Side-chain choices in a minibinder for arsenate reductase

The target is an arsenate reductase from Pseudonocardia. The site the binder covers consists mainly of a helix and neighbouring loops, where several arginines lie beside a proline and a small, partly nonpolar patch.

Target sequence: MGSGCDDPYVDDVTIWHNPRCSKSRGALQLLTEAGVTPTVVRYLETPPTRVELEDVLRKLGTDDPRAIIRTGEKAYRERGLAEADRDTLLDALVEEPSLIERPIVQAGDRAVVGRPPEKVRELLD

Starting 65-residue minibinder: GKFTKKELKEIQEYIDKIFEILFAIKKIARKSKSPNSQKIEDIVEMATDILEYLNKYVEKELREQ

Backbone model:
């Protein structure tokens, strides 16, 4: 029974955002409509570190970096990432942030990939 | 001739900013009690659709570089 009056700021919500991506914009809109003011990270301009990527995987409940990789990207094929090990995949995401699937939304110790954008509601229960 | 890769990436940076500005305007309209707030939201949605066409064009040109 968690019906108490919550702080209008939901601390610890971060969105890795690409404004050119409709699903990223949709996720940001849903968070905003729910009264959440996330920290917006423009990950293409401020690329995540290896530690931040591993933290996201942990919050997603997986150790497989492919859960946050855009496998349809040209760079994925050109780098041979379909056959790459975990360390190689993480290094590739650090070097080529355009490979990161978006949006990634984190709240506390949980995360979702907002595809479809409505998945961000899972973080708001 | 064709736009250079540098020019196309510069245009992308502005496309990013315009999407953010349109989102900010939409937020103002959604918070407002004005009877005209829906008109602004509708106009912003039209602008977003047009900007999406520009975005798709630029992405296509970059892919072909």
């Amino acid at each position: 029974m968690g019906s108490g009056c919550d702080d209008p700021y939901v601390d610890d919500v971060t969105i890795w955002h690409n404004p050119r991506c409709s699903k990223s914009r949709g996720a940001l809109q849903l968070l905003t409509e729910a009264g959440v003011t996330p920290t917006v990270v423009r990950y293409l301009e401020t690329p995540p570190t290896r530690v931040e990527l591993e933290d996201v995987l942990r919050k997603l409940g997986t150790d497989d970096p492919r859960a946050i990789i855009r496998t349809g990207e040209k760079a994925y094929r050109e780098r041979g990432l379909a056959e790459a090990d975990r360390d190689t995949l993480l290094d590739a995401l650090v070097e080529e942030p355009s490979l990161i699937e978006r949006p990634i939304v984190q709240a506390g110790d949980r995360a979702v990939v907002g595809r479809p954008p409505e998945k961000v509601r899972e973080l708001l229960d | 001739g064709k736009f250079t890769k540098k020019e196309l990436k510069e245009i992308q940076e502005y496309i990013d900013k315009i999407f953010e500005i349109l989102f900010a305007i939409k937020k103002i309209a959604r918070k407002s009690k004005s009877p005209n707030s829906q008109k602004i939201e509708d106009i912003v949605e039209m602008a977003t659709d047009i900007l999406e066409y520009l975005n798709k064009y630029v992405e296509k040109e970059l892919r072909e570089q």

All structures and binding outcomes here are computed predictions, and experiments might show something different.

The binder's first helix supplies most of the interface. Its Gln12, Ile15, Asp16, Phe19 and Glu20 meet the region formed by target Pro19, Arg20, Arg25 and Arg42. Further along, its Phe23, Lys26, Lys27 and Arg30 face Leu28, Gln29, Thr32 and Glu33 of the target helix. The binder's second helix adds Glu52 and Asn55. Every mutation is in the binder, and each mutant is made from and compared with the reference, the best design so far, initially the starting sequence.

Would you keep the mutant with p.Asp16Pro and p.Phe23Tyr, or drop it?

Result: Either way; predicted binding is about the same, and the reference stays. The binder sits differently, however. Its residue 16 trades salt bridges with target Arg20 and Arg42 for packing against Arg77, and its residue 23 leaves the target helix. A tie can thus conceal a different interface.

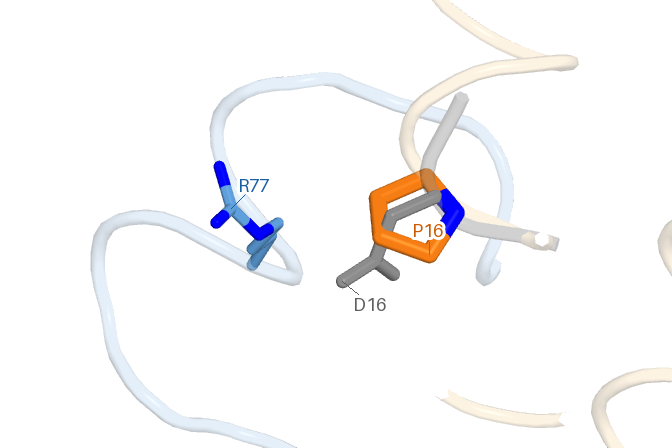
p.Asp16Pro near target Arg77, with the old binder laid onto the new pose; close-ups show the old side chain in gray, the new one in orange and target residues in blue. Each close-up shows one of several predicted models, with close polar atoms joined by dashes; some don't hold up in repeat predictions, and the text doesn't count them.

You need a binder at least as good as the reference. Does p.Glu20Leu clear that bar?

Result: No, it is predicted to fall far short. Binder Glu20 rests against target Pro19 and forms a salt bridge with Arg42, whereas the mutant has no reliable placement. Leucine can pack but cannot pair with arginine, which suggests that the charge matters.

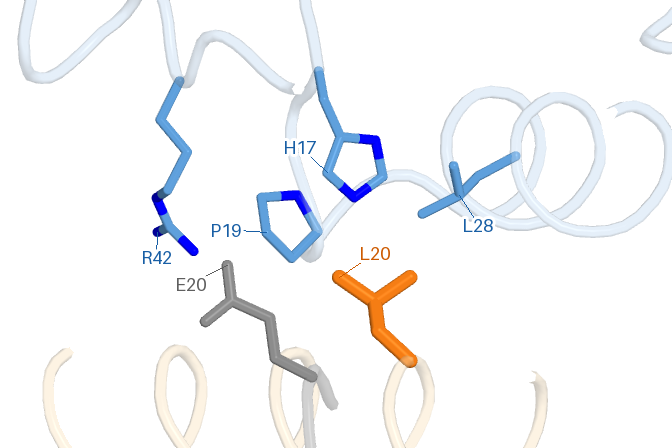
p.Glu20Leu with target His17, Pro19, Leu28 and Arg42.

Can p.Gln12Asp out-bind the reference?

Result: No, computed binding is far weaker. Binder Gln12 lies against target Arg20, so an acid might seem a natural partner, yet the mutant's binding position is uncertain. The contacts do not explain the loss.

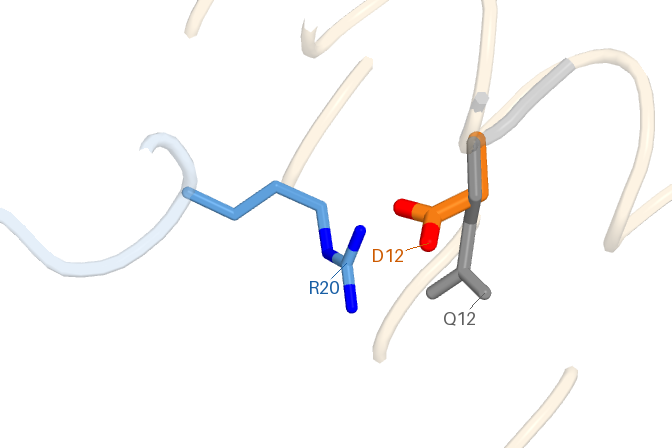
p.Gln12Asp beside target Arg20, with the mutant laid onto the reference pose.

What do p.Phe19Ile, p.Lys26Asn and p.Lys27Asn together do to affinity?

Result: They lower predicted affinity sharply, and no clear pose emerges. In the reference, binder Phe19 packs against target Pro19, Arg20 and Arg25, while Lys26 hydrogen-bonds to target Gln29 and Lys27 touches target Thr32. The shorter replacements may fail to reach these partners, but none can be blamed individually.

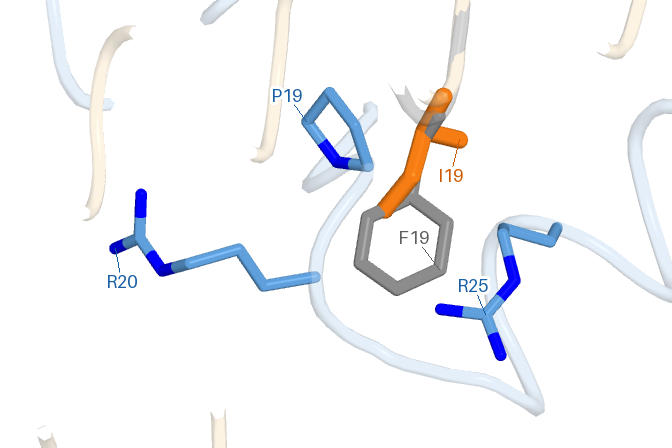
p.Phe19Ile overlaid on the reference pose, with target Pro19, Arg20 and Arg25.

Is the mutant with p.Phe19Val and p.Phe23Gly one to keep or to drop?

Result: Drop it; modelled binding suffers and the pose is unresolved. Both binder rings are gone, one from around target Pro19 and the other from Leu28, Gln29 and Thr32. The loss of packing surface is a likely cause, and glycine also tends to loosen helices.

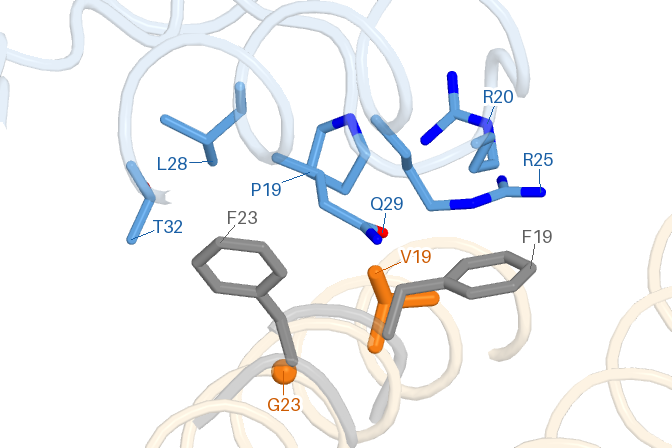
p.Phe19Val and p.Phe23Gly laid onto the reference pose, with target Pro19, Arg20, Arg25, Leu28, Gln29 and Thr32.

Does the mutant with p.Gln12Trp and p.Glu52Trp at least match the reference?

Result: No, its predicted binding is much poorer, with no dependable pose. Binder Glu52 normally reaches from the second helix to pair with target Arg25. Tryptophan cannot make that salt bridge, and a second bulky ring at position 12 may crowd target Arg20.

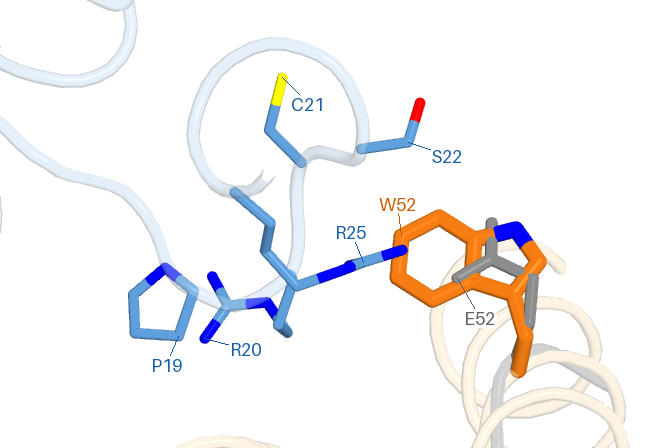
p.Glu52Trp overlaid on the reference pose, with target Pro19, Arg20, Cys21, Ser22 and Arg25.

Can the combination of p.Gln12Glu, p.Phe19Gln and p.Asn55Tyr out-bind the reference?

Result: No, it is expected to fall short. All three original side chains touch target Arg20, and the mutant cannot be placed with confidence. Disturbed packing around that arginine is a plausible cause, though the three effects cannot be separated.

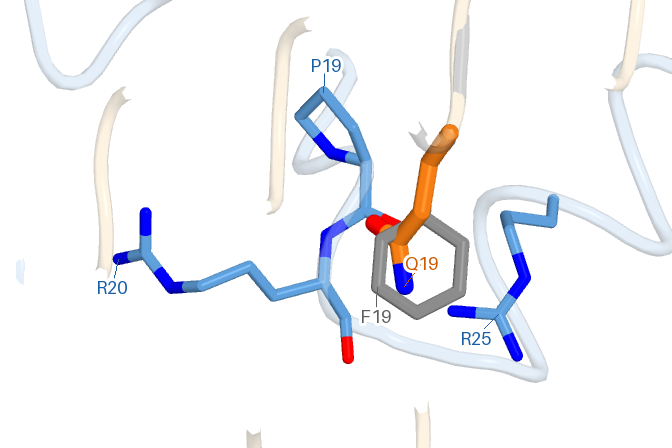
p.Phe19Gln laid onto the reference pose, beside target Pro19, Arg20 and Arg25.

What does p.Glu20Pro do to the binder's affinity?

Result: It lowers computed affinity greatly and leaves the pose in doubt. Like leucine, proline removes the acid that pairs with target Arg42. It also lacks the backbone hydrogen needed within a helix, so it may distort the main binding surface.

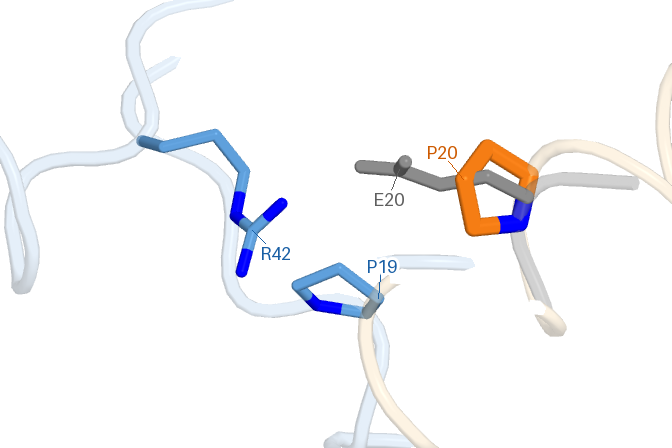
p.Glu20Pro overlaid on the reference pose, with target Pro19 and Arg42.

Would you keep or drop the mutant with p.Gln12Asp and p.Lys27Thr?

Result: Either way; predicted binding hardly shifts, so the reference stays. Binder Asp12 makes a salt bridge and a backbone hydrogen bond with target Arg20, and binder Asn55 switches from packing against that arginine to hydrogen-bonding with it. Binder Thr27 only grazes target Thr32, and binder Phe23 loses touch with that residue. Since p.Gln12Asp alone fares badly, its effect seems to depend on context, for reasons the contacts do not reveal.

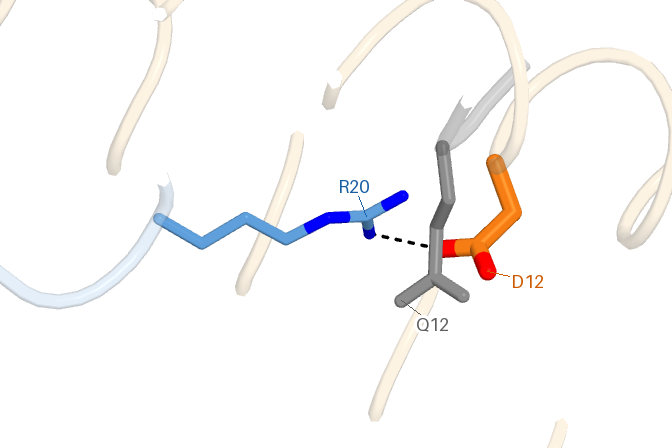
p.Gln12Asp with target Arg20.

The bar is binding at least as good as the reference's. Do p.Asp16Glu and p.Phe19His together clear it?

Result: Yes, the mutant roughly matches the reference in modelled binding, though it does not replace it. The binder again adopts another pose. Both positions leave target Pro19 and Arg20, with binder Glu16 now against target Arg77 and binder His19 against target Gly72. The tie therefore says little about whether these side chains would suit the original site.

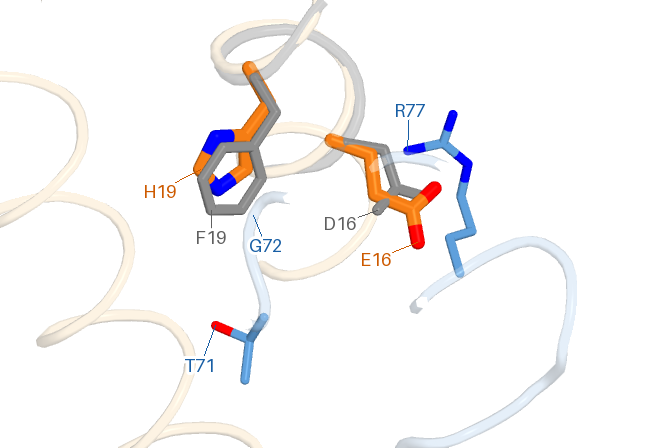
p.Asp16Glu and p.Phe19His with target Thr71, Gly72 and Arg77, the old binder laid onto the new pose.

Can the mutant with p.Gln12Asp, p.Lys26Leu and p.Lys27Thr out-bind the reference?

Result: No, modelled binding is weaker and the placement unsure. Only p.Lys26Leu separates this mutant from the p.Gln12Asp and p.Lys27Thr pair that ties, which isolates the mutation in that background. Leucine cannot replace the lysine's hydrogen bond to target Gln29, a likely reason for the decline.

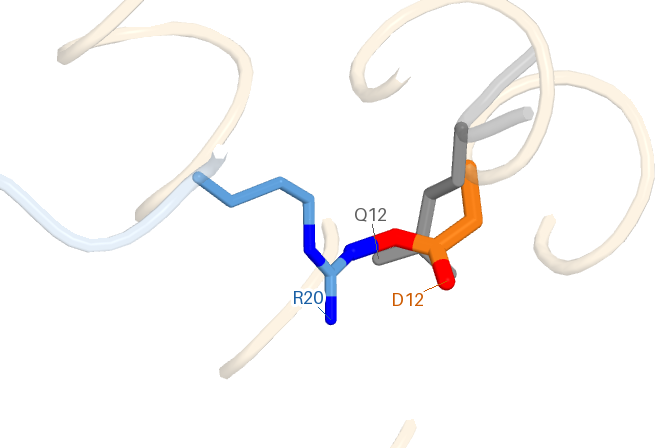
p.Gln12Asp in the triple mutant, next to target Arg20.

What does p.Lys27Met do to affinity for the target?

Result: It raises predicted affinity greatly, and this mutant becomes the reference. Binder Lys27 touches only target Thr32, whereas methionine lies along Gln29, Thr32 and Glu33 of the target helix. Binder Arg30 also gains packing against target Gln29, although binder Phe23 gives up its contact with target Thr32. A flexible, uncharged chain seems to fit the carbon-rich parts of these polar residues better than lysine does, and it has a reach that threonine and asparagine lack.

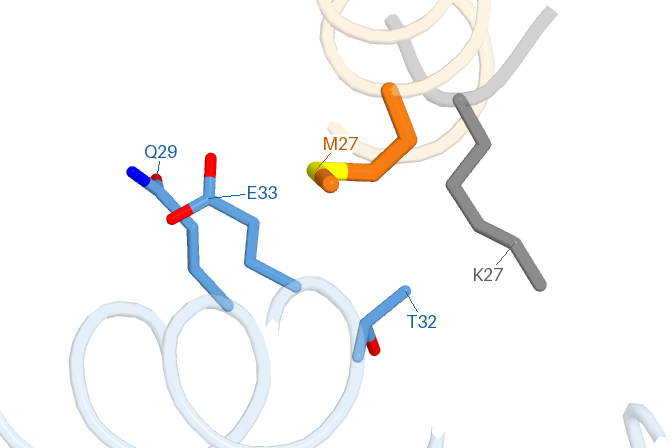
p.Lys27Met with target Gln29, Thr32 and Glu33.

Would you keep the mutant with p.Gln12Ile, p.Lys26Arg and p.Asn55Leu, or drop it?

Result: Drop it; computed binding suffers badly, and no trustworthy pose remains. Binder Gln12 and Asn55 both lie against target Arg20, and nonpolar replacements may make poor neighbours for its charged tip. Arginine at binder position 26 keeps the positive charge but may not reproduce the geometry of the hydrogen bond to target Gln29. Any of the three could be responsible.

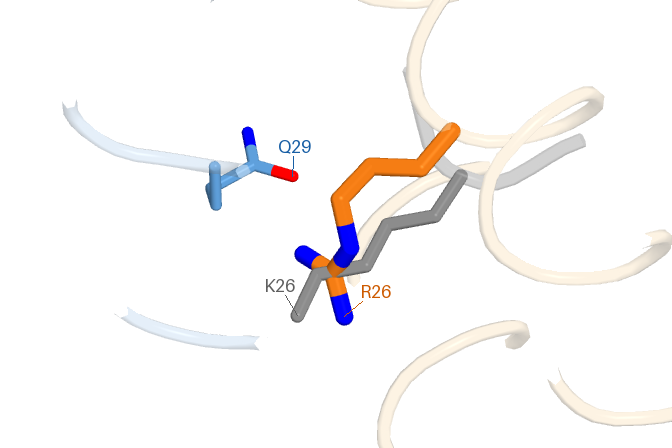
p.Lys26Arg beside target Gln29.

Is the mutant with p.Phe19Arg, p.Arg30Met and p.Glu52Pro at least as good as the reference?

Result: No, it is predicted to fall far short, and its position on the target is unclear. The mutations remove two salt bridges, from binder Arg30 to target Glu33 and from binder Glu52 to target Arg25. They also swap the ring beside target Arg20 and Arg25 for another positive charge and put a proline in the binder's second helix. Lost pairing, repulsion and helix distortion could all contribute.

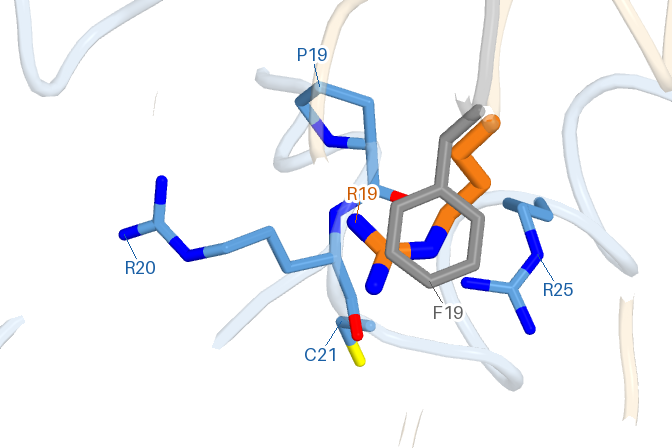
p.Phe19Arg laid onto the reference pose, with target Pro19, Arg20, Cys21 and Arg25.

Can p.Asn55Glu out-bind the reference?

Result: No, its expected binding is far weaker. Binder Asn55 rests against target Arg20, and glutamate could in principle add a salt bridge, but the mutant finds no settled pose. The longer, charged side chain may fit poorly near an arginine already paired with binder Asp16. An opposite charge nearby is evidently no guarantee of a gain.

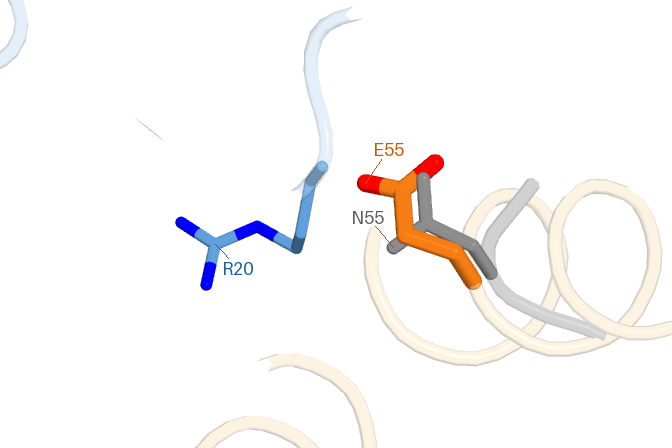
p.Asn55Glu with target Arg20.

What do p.Glu20Asp and p.Ala47Ile together do to affinity?

Result: They raise modelled affinity, and both join p.Lys27Met in the new reference. Binder Asp20 keeps the salt bridge to target Arg42, though here it no longer rests against Pro19, and binder Asp16 loses its own bridge to that arginine. Binder position 47, in the second helix, has no lasting target contact as either alanine or isoleucine. These contacts do not account for the gain. The shorter acid may pair more neatly, or isoleucine may firm up the binder's fold, but neither mutation is tested alone.

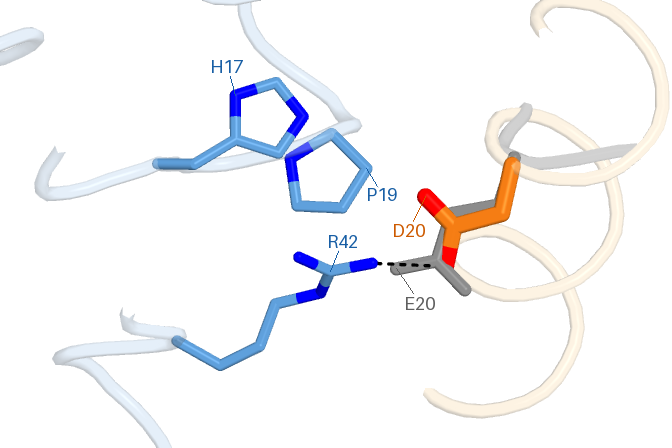
p.Glu20Asp with target His17, Pro19 and Arg42.

Is the mutant with p.Phe19Ile, p.Asp20Asn and p.Met27Ile one to keep or to drop?

Result: Drop it; predicted binding falls steeply and the pose is uncertain. Asparagine resembles aspartate in shape but lacks the charge to pair with target Arg42. The branched isoleucines may also cover less than the ring does around target Pro19, or than methionine does along target Gln29 and Thr32. The effects cannot be separated, but the outcome agrees with the other mutants lacking an acid at binder position 20.

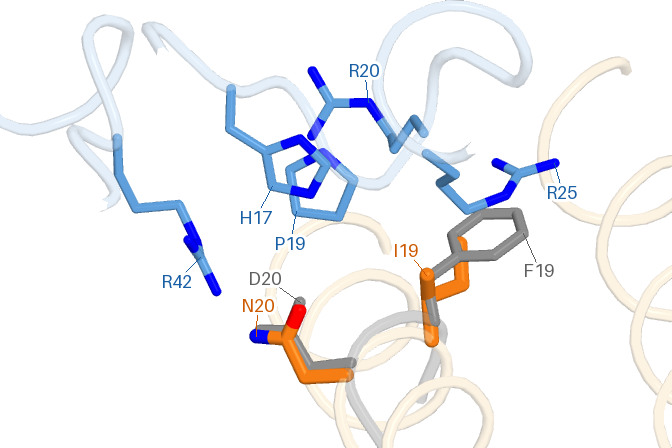
p.Phe19Ile and p.Asp20Asn overlaid on the reference pose, with target His17, Pro19, Arg20, Arg25 and Arg42.

You need a binder no worse than the reference. Do p.Phe3Met, p.Ile15Leu and p.Tyr57Arg together clear that bar?

Result: Yes, the mutant is predicted to surpass it and becomes the reference. Binder Leu15 lies against target Arg20, as isoleucine does. Binder position 3, in a loop, and position 57, in the second helix, make no stable target contact before or after. Elsewhere, binder Arg63 gains a backbone hydrogen bond with target Lys74. A small adjustment in how the helices sit may be responsible, but no single mutation can take the credit.

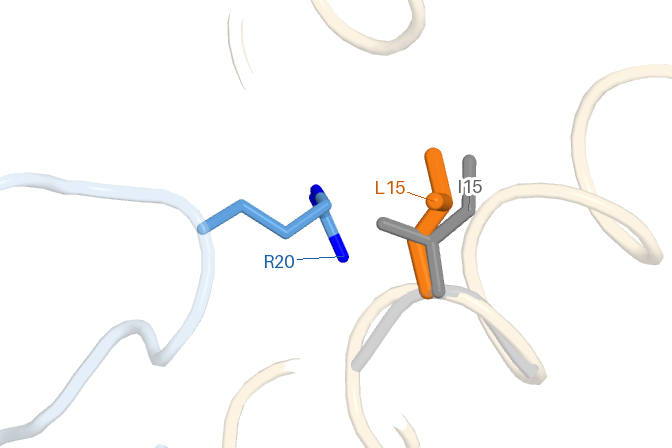
p.Ile15Leu beside target Arg20.

This last reference is the best design overall, with a confidently modelled interface and far better predicted binding than the start. It carries p.Phe3Met, p.Ile15Leu, p.Glu20Asp, p.Lys27Met, p.Ala47Ile and p.Tyr57Arg.

Final sequence: GKMTKKELKEIQEYLDKIFDILFAIKMIARKSKSPNSQKIEDIVEMITDILEYLNKRVEKELREQ

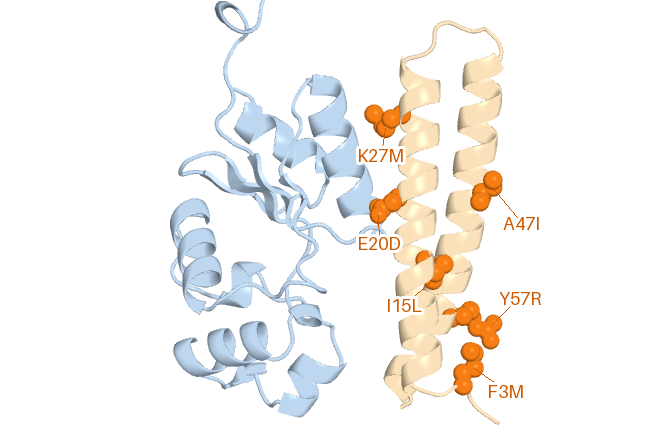
The whole final complex, with the target in pale blue, the binder in pale orange and the side chains that differ from the start as orange spheres.

Against this target, the predictions favor a binder helix that combines nonpolar packing with well-placed charges. The clearest preferences are methionine at binder position 27, lying along target Gln29, Thr32 and Glu33, and an acid at position 20 to pair with target Arg42. They also favor retaining the rings of binder Phe19, against target Pro19, Arg20 and Arg25, and of binder Phe23, against target Leu28 and Gln29, although that evidence comes from combined mutations.

Around these positions, the favored design surrounds target Arg20 with binder Gln12, Leu15, Asp16 and Asn55. It keeps binder Lys26 as a hydrogen-bond donor to target Gln29, binder Arg30 opposite target Glu33, and binder Glu52 opposite target Arg25. The predictions argue against a neutral residue at binder position 20, leucine at 26, and combinations that strip the ring from 19. They also discourage adding an acid at 12 or 55 merely because an arginine is near, since each such mutation on its own sharply weakens computed binding.